# A nanobody against the Rep endonuclease domain of African cassava mosaic virus

A proline, set between a histidine and a serine in a loop of the target, offers a binder a rigid, nonpolar ring amid polar neighbours. The target is the endonuclease domain of the replication-associated protein (Rep) of African cassava mosaic virus, a CRESS-DNA virus, and the binder is a nanobody (VHH).

Target sequence: RIQAKNVFLTYPKCSIPKEHLLSFIQTLSLQSNPKFIKICRELHQNGEPHLHALIQFEGKITITNNRLFDCVHPSCSTSFHPNIQGAKSSSDVKSYLDKDGDTVEWGQF

Starting nanobody: QVQLQESGGGLVQPGGSLRLSCAASGFTSIPLFMYWVRQAPGEGREWVSVIYVKNGSTYYADSVKGRFTIARDNVKNTLYLLMDSLKSDDTAVYYCAAISQDPDTHYLERHWGQGTQVTVSS

Here is the predicted structure of the unmutated complex.
Amino acid sequence: RIQAKNVFLTYPKCSIPKEHLLSFIQTLSLQSNPKFIKICRELHQNGEPHLHALIQFEGKITITNNRLFDCVHPSCSTSFHPNIQGAKSSSDVKSYLDKDGDTVEWGQF
Amino acid sequence: QVQLQESGGGLVQPGGSLRLSCAASGFTSIPLFMYWVRQAPGEGREWVSVIYVKNGSTYYADSVKGRFTIARDNVKNTLYLLMDSLKSDDTAVYYCAAISQDPDTHYLERHWGQGTQVTVSS
């Protein structure tokens, strides 16, 4: 169970385009609306893509369903399950996501 | 009971055009996104195109980009795939699909149509 205003998602070995994940998050029905979303695509040394997402909500949300952010790949029927973490400092996470420069943002930080 | 019913498939010459339709009914909540996949004989399923219902975003597989257009009529609750410049490689059964989120549990549900055959042959 997670209670947080800021949520950090990690999708390992995930080939979903970052723009698709951004659209997906915006369509979800949650207890509070997202205020800011930032997604980073990271390639590991073996070429495996990973996605990281920071979501800042207008208010605190409670996450009890660990499948809440599961996302289906737009090119096939594969579903990707993220690790979900609460983040107390969204500015440290936001700066971390900029390290590779392969990012997309929505909203007002 | 959610139902997706495809129509508009058929036999067409190379370079021709078709419009596929997918009539949707029985949704208790608006789907998050709707999409098309296809399956050619002896092949796995290939995603073709997706539309996100709330914000209208669309995405296409590289193999169809510039030739196919996905669209949705919110009033009729119907998904379309406009296919132009058809090639023999486009021959497949085309399936409509939708993903919805239960507003109480937040679980995602996937719904499939039964498919419509598209054959591109001279």

All structures and effects on binding described here are computed, and none is measured. Each candidate is made from the incumbent, the best design so far, and compared with it. Numbering is sequential along each chain rather than by an antibody scheme.

## The binder's CDR loops

The first candidate, L32H+Y59R, ranks as poorly as the starting design. It replaces a leucine in the binder's CDR1 with a more polar histidine, and a CDR2 tyrosine with a positively charged arginine. Neither design is placed reliably on the target, so there are no contacts to compare, and the start remains the incumbent.

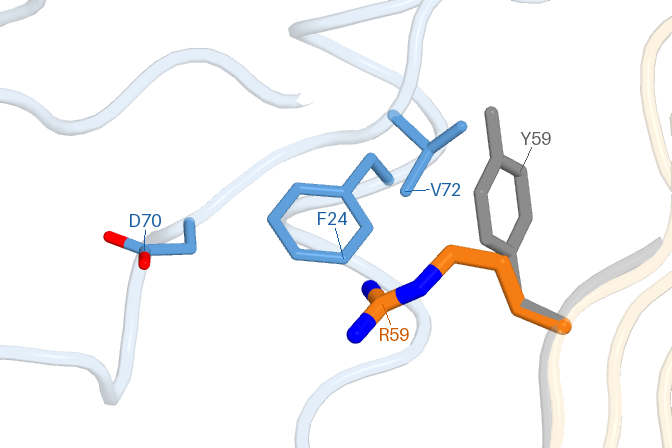
Y59R near target F24, D70 and V72, with the old binder laid onto the new pose, the old side chain in gray, the new one in orange and target residues in blue. Throughout, dashed lines are the polar contacts of just the one model drawn; the discussion ignores those that don't recur across predictions.

Y52H+R110M also comes out level with the start. The swaps shrink an aromatic ring in CDR2 and remove a positive charge from CDR3, but the binder's position stays uncertain and neither is kept.

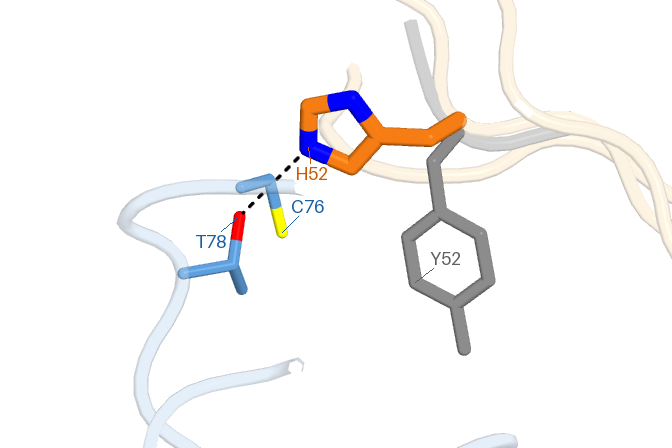
Y52H with target C76 and T78, the old binder superimposed on the new pose.

With Q101T+R110N, the ranking is again unchanged. Both CDR3 positions receive shorter, neutral polar side chains, and the prediction still yields no dependable complex.

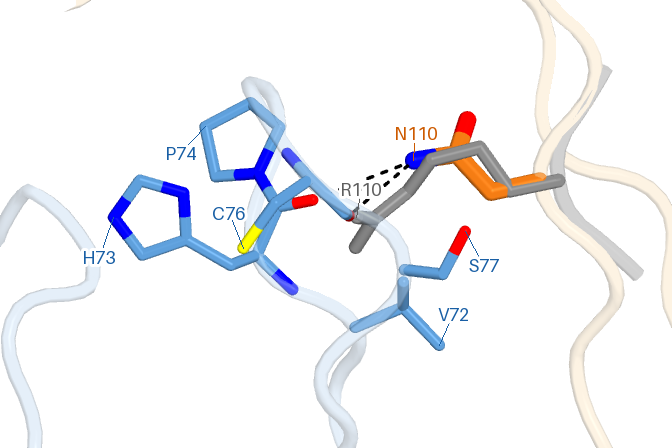
R110N beside target V72, H73, P74, C76 and S77, the old binder overlaid on the new pose.

Y52H+Q101V ties with the starting design as well. The CDR2 histidine returns, now with a small, branched hydrophobic residue in CDR3. No trustworthy contacts emerge, and the incumbent stays.

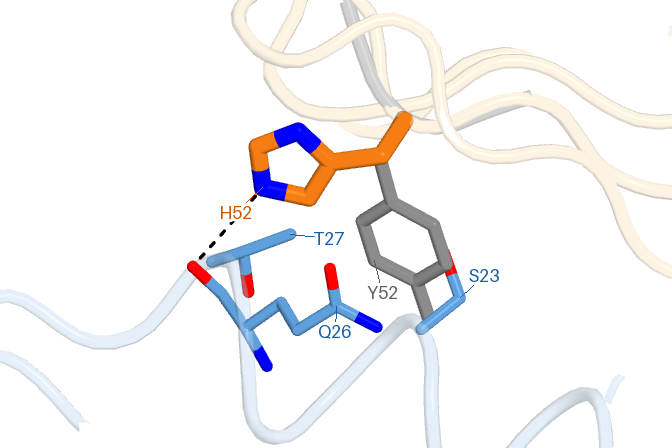
Y52H with target S23, Q26 and T27, the old binder laid onto the new pose.

T105G comes out far ahead in the prediction and becomes the incumbent. With threonine at this CDR3 position the binder has no reliable placement, whereas with glycine it takes a defined one, and the G105 backbone hydrogen-bonds to target N65. Glycine can adopt backbone angles that the branched threonine disfavors, so it plausibly lets CDR3 turn into a shape that fits the target. The mechanism is an inference, but the gain belongs to this swap alone.

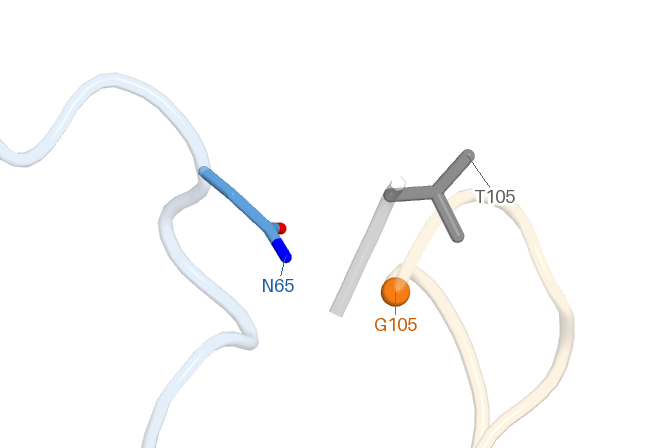
T105G beside target N65.

## Around the target's proline loop and helix

Y35F+H106S ranks worse than the new incumbent. In CDR1, F35 rests against target P74 as Y35 does, and in CDR3, S106 only grazes target N65 and R67, like the histidine before it.

The differences appear elsewhere. Binder Y107 gains a hydrogen bond to target R67, but CDR2 loosens around the end of the target helix: Y52 leaves target T27, K54 loses its hydrogen bond to the backbone of target L28, and N55 stops packing against target Q26. These losses may account for the decline, although they cannot be assigned to either swap.

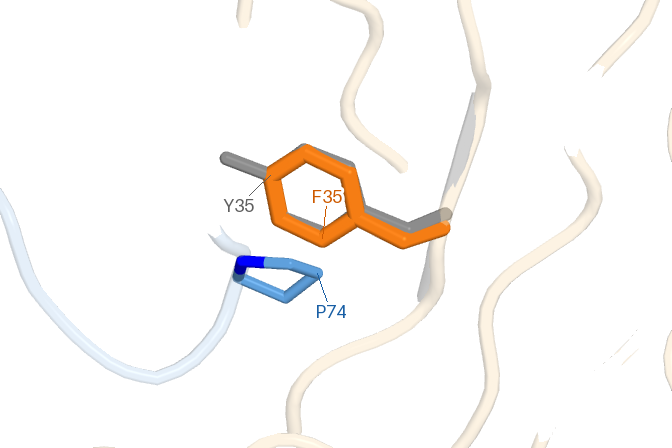
Y35F against target P74.

I99V+Y107E, both in CDR3, comes out behind in the prediction. The smaller V99 still touches target V72, and position 107 trades aromatic packing against target R67 for a salt bridge with it. Binder framework residue W47 gains contact with target H73, and binder H106 now packs against and hydrogen-bonds to target N65.

Meanwhile, binder Y52 loses its packing with target T27, and binder K54 its hydrogen bonds to target T27 and L28. The gains on the target's loops seem not to make up for the losses around its helix, and the pair is dropped.

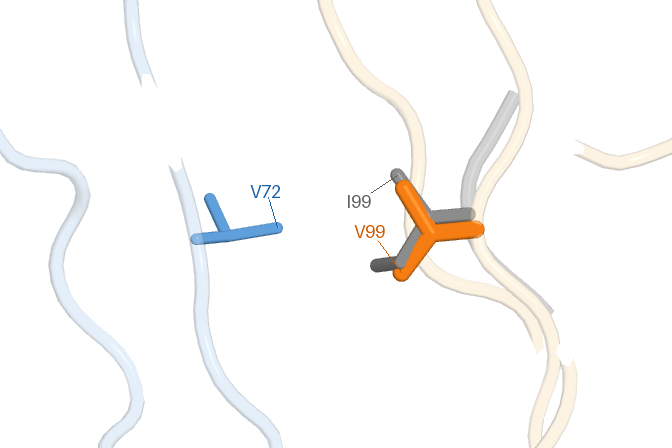
I99V against target V72.

Y35M+Y59K ranks far worse, and the binder no longer has a credible placement. In the incumbent, Y35 lies against target P74. Binder Y59 covers target E19, H20 and S23 on the helix, hydrogen-bonding to the E19 backbone and to S23. A tyrosine supplies a flat surface and a hydroxyl together, which flexible methionine and lysine probably cannot reproduce. Either swap, or both, could be responsible.

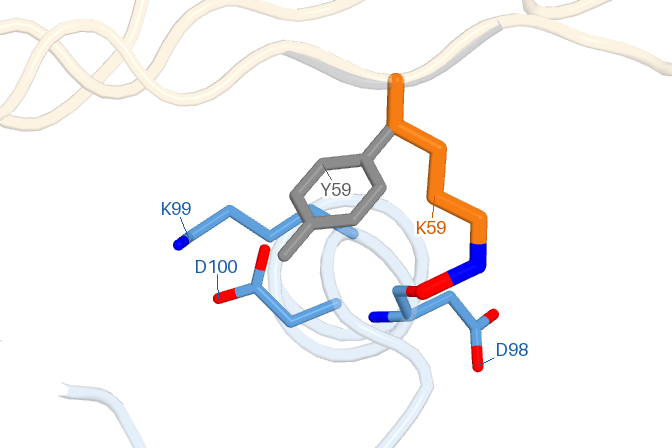
Y59K near target D98, K99 and D100, the old binder superimposed on the new pose.

L32S+N55S likewise falls far behind in the prediction, leaving the pose uncertain. Binder L32 had nestled among target F24, T27 and L28, with a backbone hydrogen bond to T27, while binder N55 had touched and hydrogen-bonded to target Q26. Serine is too small and polar to cover that largely nonpolar patch as leucine does. L32S is therefore a plausible cause, but it is not tested alone.

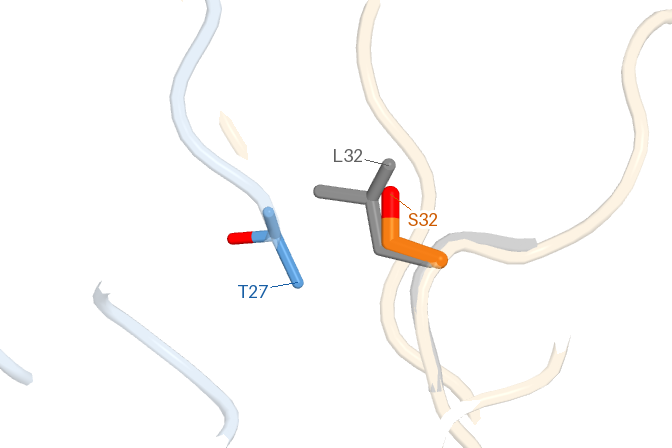
L32S with target T27, the old binder overlaid on the new pose.

For V50Q+H106L, the ranking is also far worse. In the incumbent, V50 of CDR2 sits against target P74, and H106 only brushes target N65 and R67; after the swaps, no reliable complex remains. A longer, polar glutamine may fit badly beside the proline ring, though a cost from L106 cannot be excluded.

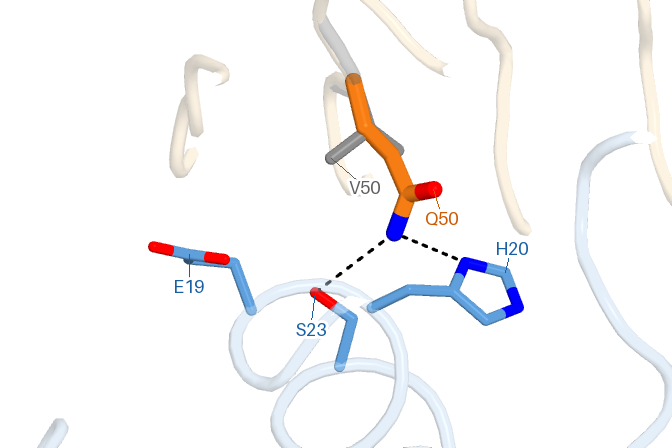
V50Q with target E19, H20 and S23, the old binder laid onto the new pose.

## The target loop at R67 and L68

T58K+Y107E comes out far behind the incumbent, which still carries only T105G. Position 58 in CDR2 makes no persistent target contact as threonine or lysine, and E107 again replaces packing with a salt bridge to target R67.

Binder W47 shifts from target H20 to H73, binder H106 hydrogen-bonds to target N65, and binder R110 bonds to the backbone of target S77. Binder Y52 loses its packing with target T27, and binder K54 its backbone hydrogen bond to the same residue. This suggests another shift away from the helix, but the contacts do not explain the size of the drop.

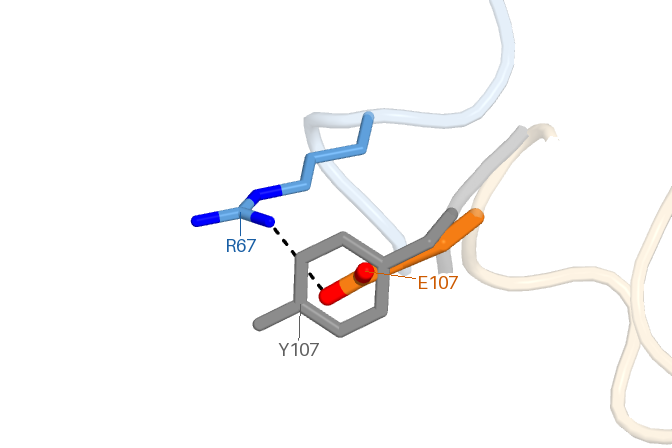
Y107E facing target R67.

Q101R+Y107E ranks better, and both swaps are carried forward. In CDR3, Q101 has no steady partner, whereas the longer R101 hydrogen-bonds to the backbone of target R67 and L68 and lies against L68. Arginine's hydrogen-bond donors suit the free carbonyls of a loop. E107 forms its salt bridge with target R67 while also packing against it.

Nearby, the backbone hydrogen bond to target N65 passes from binder G105 to H106, which also packs there, and binder L108 leaves target F24 for D70. Unlike the earlier candidates with Y107E, this one keeps the CDR2 contacts with target T27. Since the salt bridge appears in all three, it is not sufficient for a gain. R101 is a likely contributor, but neither swap is tested by itself.

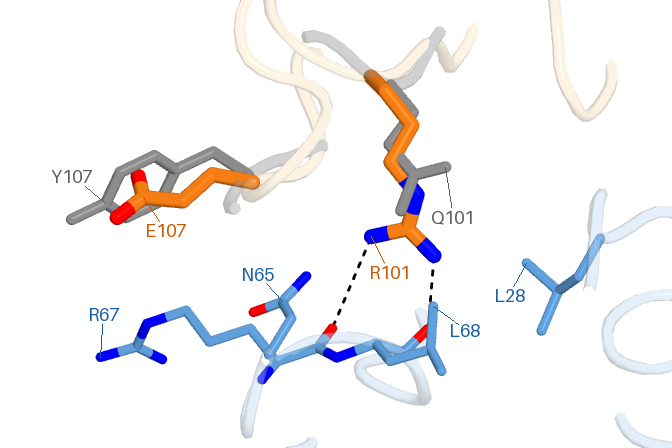
Q101R+Y107E with target L28, N65, R67 and L68.

## The target's helix end and D70 region

V53I ranks about the same as the incumbent and is not kept. This CDR2 residue hydrogen-bonds to target T27 through its backbone both before and after, which may be why a slightly larger side chain matters little. Packing of binder L32 against target T27 and of binder L108 against target D70 disappears at no evident cost.

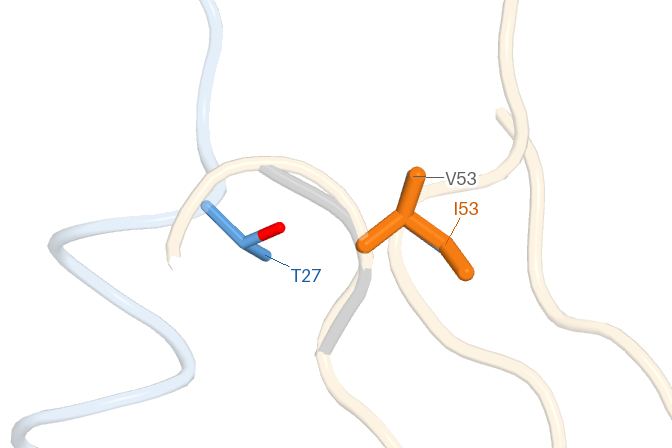
V53I beside target T27.

N55P+L108N comes out ahead in the prediction and takes over as the incumbent. In CDR2, P55 gives up the asparagine's hydrogen bond to target Q26 but rests against both Q26 and T27, and its ring may also stiffen the binder's turn. In CDR3, L108 had packed along target D70, C71 and V72; N108 keeps the V72 contact and hydrogen-bonds to the D70 backbone.

Further hydrogen bonds form from binder Y52 to target H20 and from binder R101 to the target D70 backbone. The backbone bond to target N65 returns from binder H106 to G105, and binder E107 retains its salt bridge to target R67 without the packing. How the two swaps share the gain is unresolved.

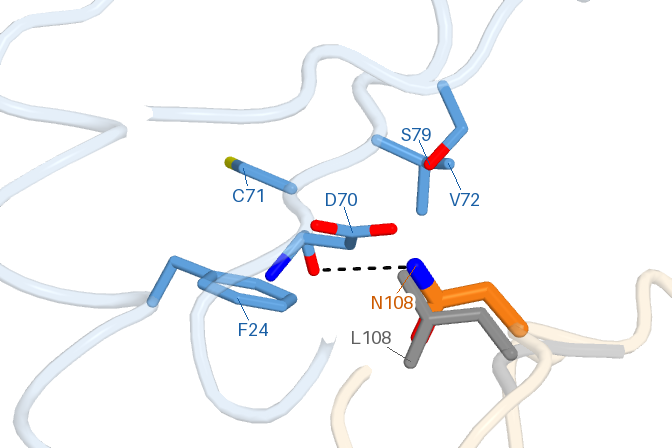
L108N among target F24, D70, C71, V72 and S79.

P55L+N108L ranks worse, so the incumbent stands. Binder L55 touches target S23 and Q26 instead of Q26 and T27. The restored L108 lies along target D70, C71 and V72, but its side chain cannot hydrogen-bond.

Binder R101 regains its contacts with the target R67 backbone and L68, and binder H106 its backbone bond to target N65. However, binder L32 no longer packs against target T27, binder V53 loses its backbone bond to T27, and binder Y52 loses its hydrogen bond to target H20. A poorer fit to the helix and the missing N108 bond may both contribute.

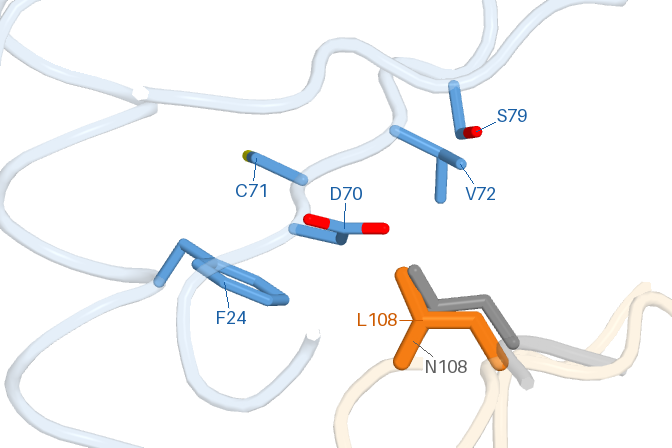
N108L among target F24, D70, C71, V72 and S79.

## The whole interface

The best design overall carries N55P+Q101R+T105G+Y107E+L108N. It ranks far better than the start, and its interface is predicted with confidence.

Final nanobody: QVQLQESGGGLVQPGGSLRLSCAASGFTSIPLFMYWVRQAPGEGREWVSVIYVKPGSTYYADSVKGRFTIARDNVKNTLYLLMDSLKSDDTAVYYCAAISRDPDGHENERHWGQGTQVTVSS

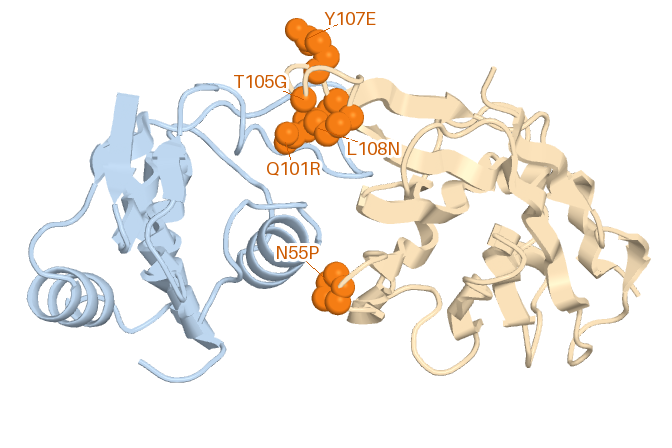
The whole final complex, with the target in pale blue, the binder in pale orange and the side chains that differ from the start as orange spheres.

The predictions favor a binder that holds the target's helix and neighbouring loops at once. On the helix, they favor tyrosines at binder positions 52 and 59, which combine packing with hydrogen bonds around target H20 and S23, and a hydrophobic L32 against target F24, T27 and L28. The backbone of binder V53 and K54 bonds to target T27, with a compact proline at 55 alongside. Target P74 is surrounded by the aromatic and aliphatic side chains of binder F33, Y35, W47 and V50, while binder I99 covers target V72.

Along target N65 to D70, the predicted preference is for polar contacts from CDR3. Glycine at binder position 105 has the clearest support. Arginine at 101 and asparagine at 108 bond to the target backbone, and glutamate at 107 pairs with target R67, although each of these is supported only as part of a pair of swaps.

The predictions disfavor threonine at binder position 105. On the evidence of paired swaps, they also argue against polar replacements for binder L32 or V50, flexible replacements for binder Y35 or Y59, and changes that gain loop contacts while releasing CDR2 from target T27.